The surface of Megasphaera thioredoxin that this binder covers is made mostly of loops, with small contributions from helices and a strand. It includes the Trp-Cys-Gly-Pro stretch of the redox active site and the segments that fold alongside it. The binder is a nanobody, and residues are numbered sequentially along each chain, not by an antibody scheme. All structures and outcomes here are computed predictions, judged at the interface, rather than measurements.

Target sequence: MEYKFTSDNFQQEVLESKEPVMIDFYADWCGPCQMMGPVVANFAEEYAGKVKIGKVNTDAEPQLAKDYQVMSIPNFVFIKDGKVVDQAIGAVSADALKEKLDALL

Starting nanobody: EVQLVESGGGLVQAGGSLRLFCAASGFTYDKYDDAWLRQAPGKRREWVALIDDDGRTRYAKSVKDRFTISRDNAKNTVSLQMNSLKPEDTAIYFCAKAAKFPGYYLVSWGQGTQVTVSS

Each step makes one or more substitutions in the working design, the best binder so far, and is compared with it.

## Step 1: Tyr32 to His

Introducing Tyr32 to His into the binder's CDR1 greatly raises its predicted affinity. The starting nanobody cannot be placed reliably on the target, whereas this variant settles into a defined position. His32 itself makes no lasting contact with thioredoxin, so the contacts do not explain the gain; an effect on loop shape is one possibility. His32 is carried forward.

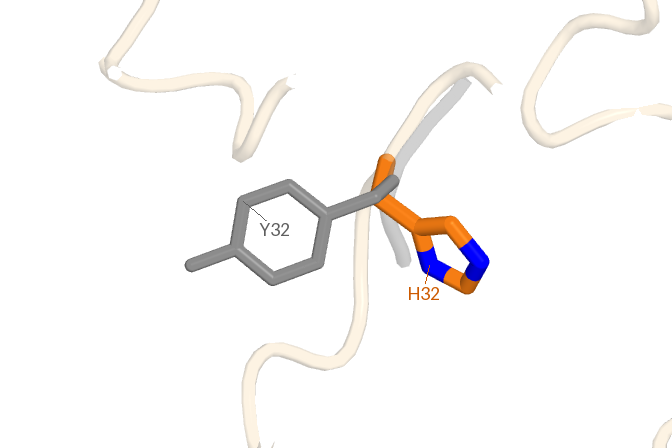
Tyr32 to His, with the old binder laid onto the new pose, the old side chain gray and the new one orange; target residues, blue in close-ups, are too distant to appear here. In every panel, a dashed line is a polar contact in that particular model; some don't hold up in repeat predictions, and the text doesn't count them.

## Step 2: Leu50 to Ile

The Leu50 to Ile variant is set against the working design, and its modelled binding is far inferior. Leu50, in CDR2, rests against target Trp29, and with isoleucine no dependable complex emerges. The two side chains are equal in size, so branching nearer the backbone may be what matters in this setting. The working design keeps leucine.

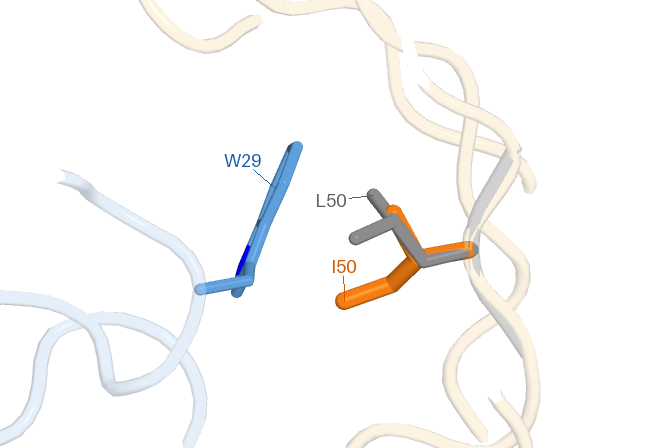
Leu50 to Ile beside target Trp29, with the variant laid onto the earlier pose.

## Step 3: Leu50 to Ile, Gly103 to Asn, Val107 to Ile

The outcome of combining Leu50 to Ile, Gly103 to Asn and Val107 to Ile is a large gain in predicted binding. Ile50 meets target Trp29 as leucine did. In CDR3, Asn103 retains glycine's backbone hydrogen bond to target Ala91 and now also nestles against that residue. Ile107, like valine, touches target Trp29 and Ile73 and bonds to the backbone of target Met71.

A closer CDR3 fit may contribute, but no single substitution can take the credit. All three are carried forward, including one that was damaging alone: a substitution's effect can depend on its companions.

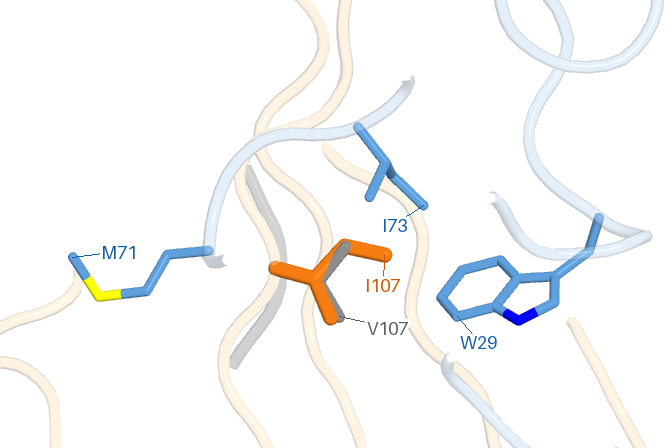
Val107 to Ile with target Trp29, Met71 and Ile73.

## Step 4: Ile50 to Leu, Phe101 to Leu, Leu106 to Arg

Introducing Ile50 to Leu, Phe101 to Leu and Leu106 to Arg sharply lowers the computed affinity. Binder position 50 still contacts target Trp29, and neither residue at binder position 101 engages the target steadily. The visible difference is that Leu106 lies against target Met71, a good nonpolar match, while the charged arginine only grazes Met71 and neighbouring Ser72. That change cannot be separated from the other two, and none is kept.

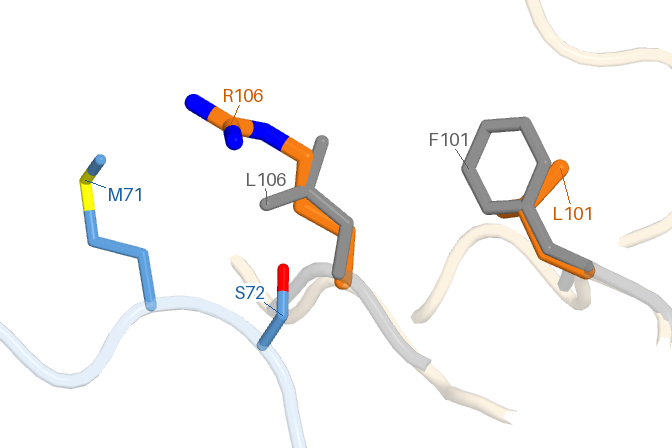
Leu106 to Arg and Phe101 to Leu, with target Met71 and Ser72.

## Step 5: Ala35 to Leu

Set against the working design, the Ala35 to Leu variant shows superior predicted binding. Both residues contact target Trp29 from CDR1, but leucine offers its broad indole ring more hydrocarbon surface. The surroundings adjust too: binder Tyr105 gains contact with Trp29 and binder Asn103 with target Gly90, while binder Asp33 and Ala96 lose touch with Trp29. The gain plausibly reflects a better enclosure of the ring. Leu35 joins the working design.

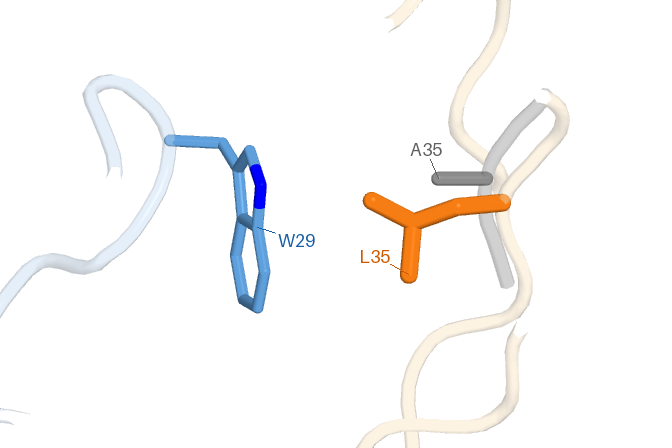
Ala35 to Leu beside target Trp29.

## Step 6: Pro102 to Ile

The outcome of Pro102 to Ile is no real change in modelled binding. Proline in CDR3 merely brushes target Pro32, and isoleucine finds no consistent partner, so there seems little to lose or gain. The binder keeps Pro102.

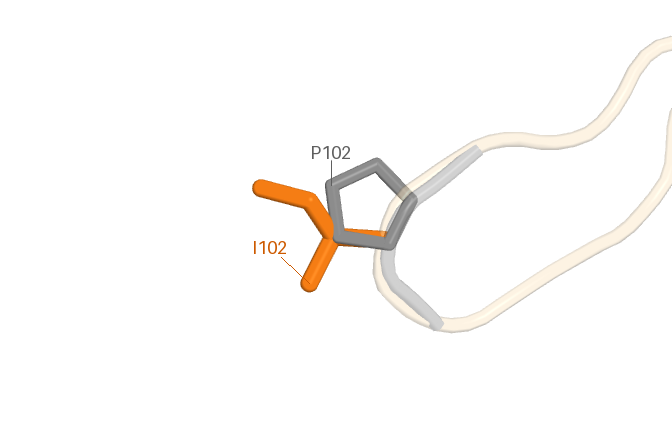
Pro102 to Ile, with no target residue near enough to draw.

## Step 7: Leu35 to Ile, Asn103 to Leu, Tyr105 to Trp

Introducing Leu35 to Ile, Asn103 to Leu and Tyr105 to Trp greatly lowers the expected affinity. Ile35 stays against target Trp29. Leu103 holds the backbone bond to target Ala91 but gives up the close fit against it and Gly90. Trp105 keeps tyrosine's contacts with target Cys30 and Pro32 and its backbone bond to target Ile73, yet loses Trp29. Because these hydrogen bonds survive, poorer packing is a likely cause. The set is dropped.

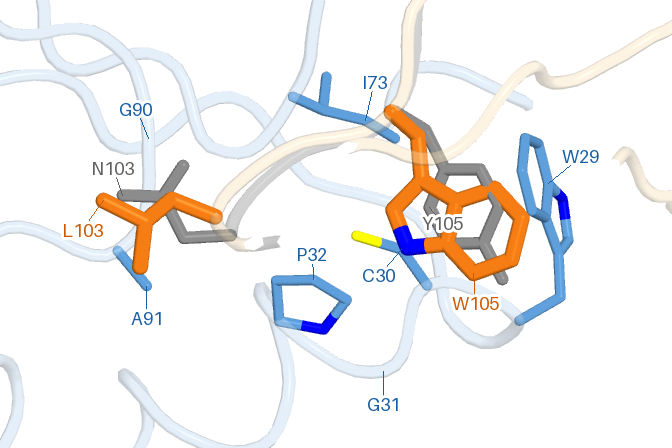
Tyr105 to Trp and Asn103 to Leu, with target Trp29 through Pro32, Ile73, Gly90 and Ala91.

## Step 8: Leu35 to Ile

The Leu35 to Ile variant is compared with the working design, and its predicted binding is indistinguishable. Either aliphatic side chain sits against target Trp29. This suggests that the previous loss involved the CDR3 substitutions. Leu35 stays.

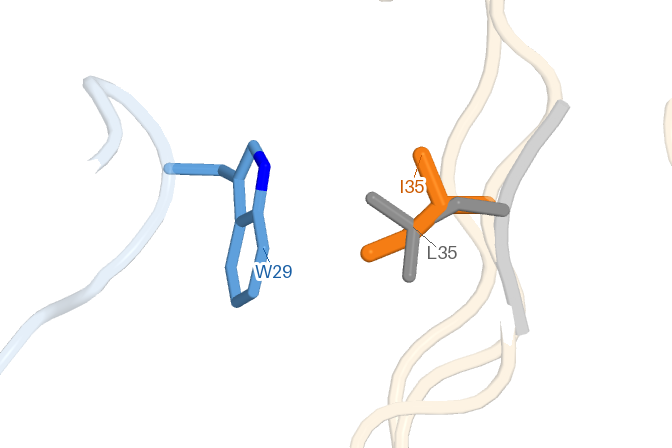
Leu35 to Ile beside target Trp29.

## Step 9: Asn103 to Phe

The outcome of Asn103 to Phe is a large loss of computed binding. Asparagine fits against target Gly90 and Ala91, where the two backbones are close enough to hydrogen bond. With phenylalanine the binder's placement becomes uncertain, perhaps because so close an approach leaves no room for a ring. Asn103 is retained.

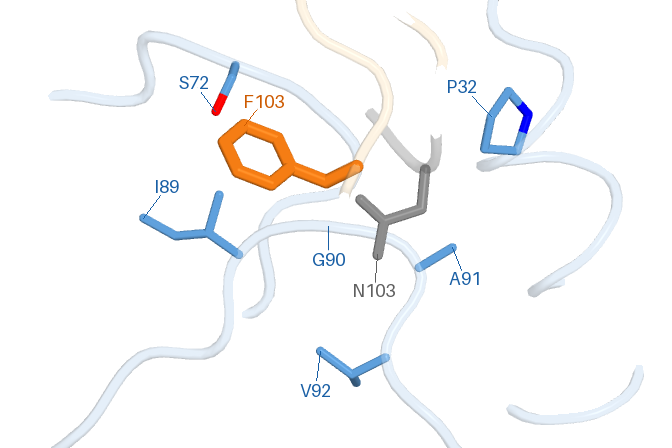
Asn103 to Phe with target Pro32, Ser72 and Ile89 through Val92.

## Step 10: Asn103 to Val

Introducing Asn103 to Val steeply lowers the predicted affinity. The fit against target Gly90 and Ala91 again gives way to an unreliable model. Valine is small, so bulk alone is an unlikely explanation. Glycine and asparagine, both accepted here, readily adopt backbone turns that valine and phenylalanine disfavor, and the loop may need such a turn. Asparagine remains.

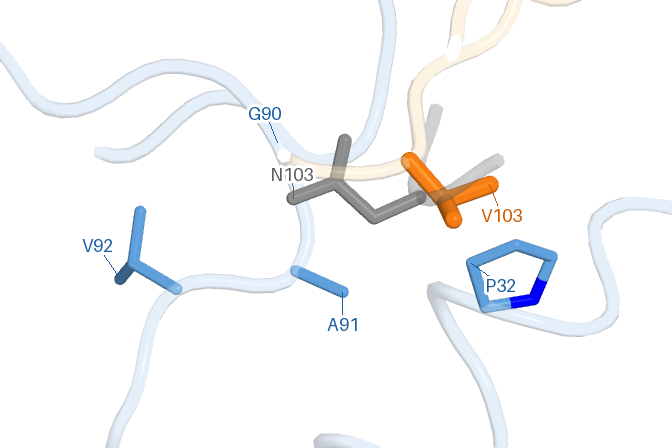
Asn103 to Val with target Pro32, Gly90, Ala91 and Val92.

## Step 11: Ile50 to Val

The Ile50 to Val variant is set against the working design, and its modelled binding is about equal. Valine is one carbon smaller but still reaches target Trp29, so that carbon appears dispensable. The working design keeps Ile50.

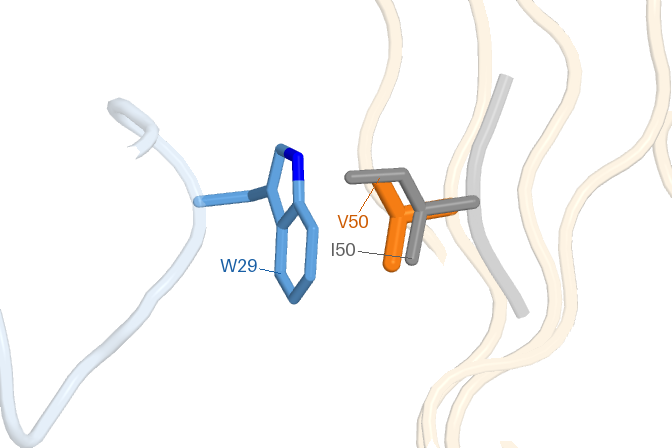
Ile50 to Val beside target Trp29.

## Step 12: Leu35 to Ser

The outcome of Leu35 to Ser is a heavy loss of predicted binding. Leucine covers part of target Trp29, whereas the serine variant has no trustworthy position on the target. Together with alanine and isoleucine, this small polar residue points to a preference for nonpolar bulk beside the ring. Leu35 is kept.

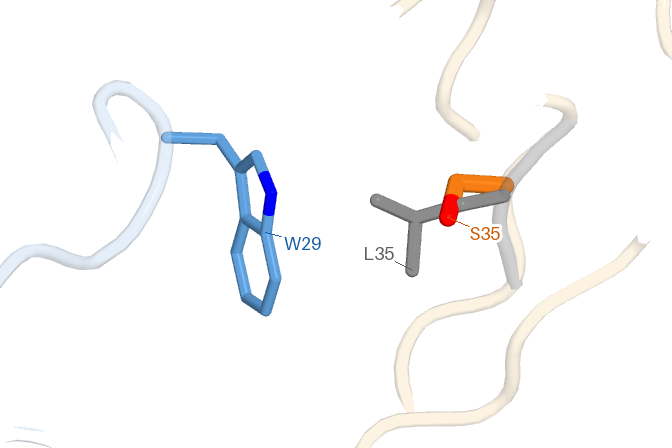
Leu35 to Ser beside target Trp29, with the variant laid onto the earlier pose.

## Step 13: Tyr105 to Asp

Introducing Tyr105 to Asp greatly lowers the binder's computed affinity. Tyrosine spans target Trp29, Cys30 and Pro32 while its backbone bonds to target Ile73; aspartate yields no convincing complex. A short, charged side chain probably cannot cover this nonpolar patch, and removing it from water is costly. Tyr105 stays.

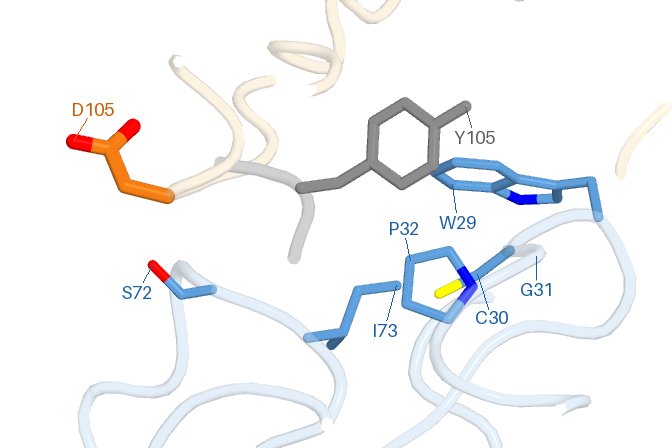
Tyr105 to Asp laid onto the earlier pose, with target Trp29 through Pro32, Ser72 and Ile73.

## Step 14: Tyr105 to His, Leu106 to Lys, Ile107 to Val

The variant carrying Tyr105 to His, Leu106 to Lys and Ile107 to Val is indistinguishable from the working design in predicted binding. His105 and Val107 preserve their predecessors' contacts and backbone bonds, suggesting that a smaller ring and a shorter branched chain can serve. Lys106 trades leucine's fit against target Met71 for a glancing touch of Met71 and Ser72, and binder Asn103 loses contact with target Gly90.

Arginine loosened the same Met71 contact in step 4, so that loosening alone probably does not explain the earlier loss. The working design is unchanged.

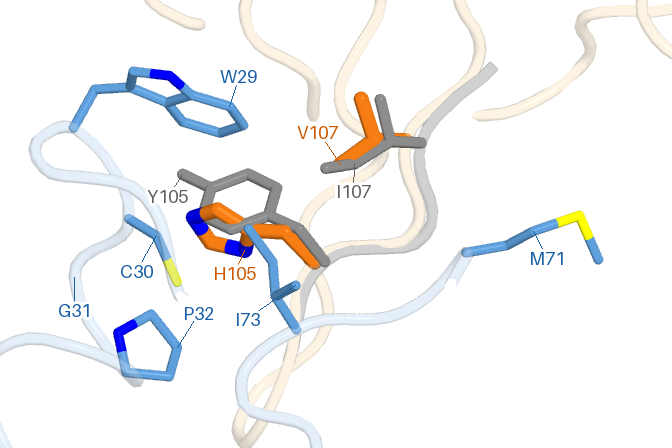
Tyr105 to His and Ile107 to Val, with target Trp29 through Pro32, Met71 and Ile73.

## Step 15: Arg58 to Tyr, Asn103 to Leu, Tyr104 to Lys

The outcome of Arg58 to Tyr, Asn103 to Leu and Tyr104 to Lys is a large loss of expected binding. Beforehand, Arg58 in CDR2 leans on target Trp29, Asn103 on target Gly90 and Ala91, and Tyr104 on target Ser72. Afterwards the binder cannot be positioned with confidence. Earlier steps make the loss of Asn103 a suspect, although the other substitutions may contribute. None is adopted.

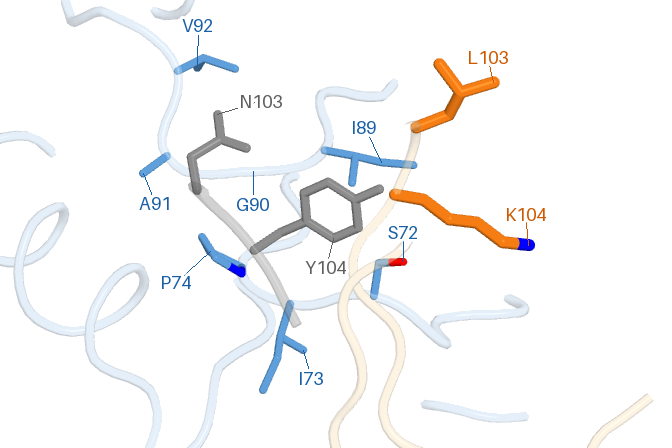
Tyr104 to Lys and Asn103 to Leu laid onto the earlier pose, with target Ser72 through Pro74 and Ile89 through Val92.

## Step 16: Leu35 to Arg, Tyr105 to Asn, Leu106 to Phe

Introducing Leu35 to Arg, Tyr105 to Asn and Leu106 to Phe sharply lowers the predicted affinity. The binder now sits differently. Arg35 hydrogen bonds to the backbone of target Trp29 in place of leucine's nonpolar contact. Asn105 keeps target Pro32 but loses Trp29 and Cys30, and its backbone bond moves from target Ile73 to Ala91. Phe106 leaves target Met71 and only skims Pro32, Ile73, Pro74 and Gly90. The new hydrogen bonds apparently cannot repay the lost packing, and the variant is set aside.

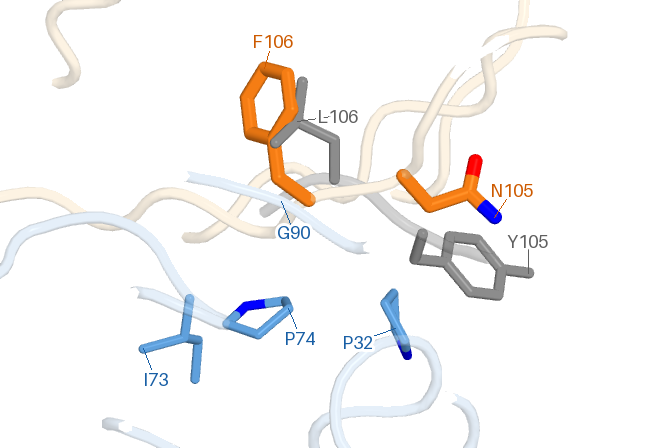
Tyr105 to Asn and Leu106 to Phe, with the old binder laid onto the new pose beside target Pro32, Ile73, Pro74 and Gly90.

## What the predictions favor

The best design overall comes from step 5. It carries Tyr32 to His, Ala35 to Leu, Leu50 to Ile, Gly103 to Asn and Val107 to Ile, has a confidently modelled interface, and is predicted to bind far better than the start.

Final nanobody: EVQLVESGGGLVQAGGSLRLFCAASGFTYDKHDDLWLRQAPGKRREWVAIIDDDGRTRYAKSVKDRFTISRDNAKNTVSLQMNSLKPEDTAIYFCAKAAKFPNYYLISWGQGTQVTVSS

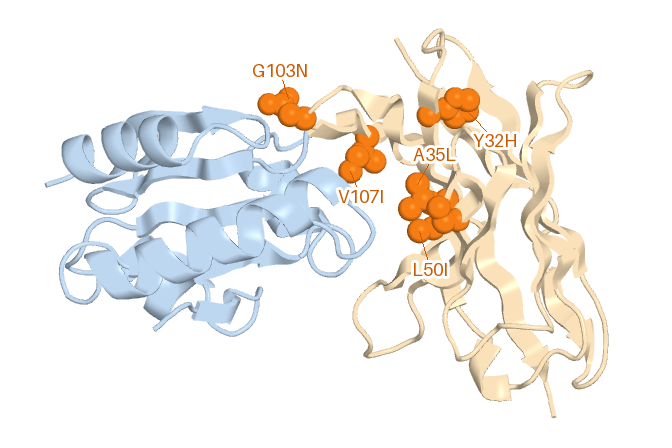
The whole final complex, with the target pale blue, the binder pale orange and side chains that differ from the start as orange spheres.

The predictions favor a binder that surrounds target Trp29, here with Leu35, Trp47, Ile50, Arg58, Ala98, Tyr105 and Ile107. They prefer leucine or isoleucine at binder position 35 and, in this background, accept isoleucine or valine at 50. Position 105 appears to want a ring, with tyrosine serving well; histidine there and valine at 107 are tolerated in the combination tested.

They also favor a CDR3 whose backbone bonds to target Ala91, Ile73 and Met71 through positions 103, 105 and 107, with asparagine at 103. Histidine is preferred to tyrosine at binder position 32 despite making no steady contact. The framework adds contacts that no step tests: Arg44 forms salt bridges with target Asp8 and Glu61, while Leu37 and Arg45 meet target Asp59.

The substitutions to avoid, according to these models, are small polar or charged residues at 35, short polar or acidic ones at 105, and hydrophobic replacements for Asn103.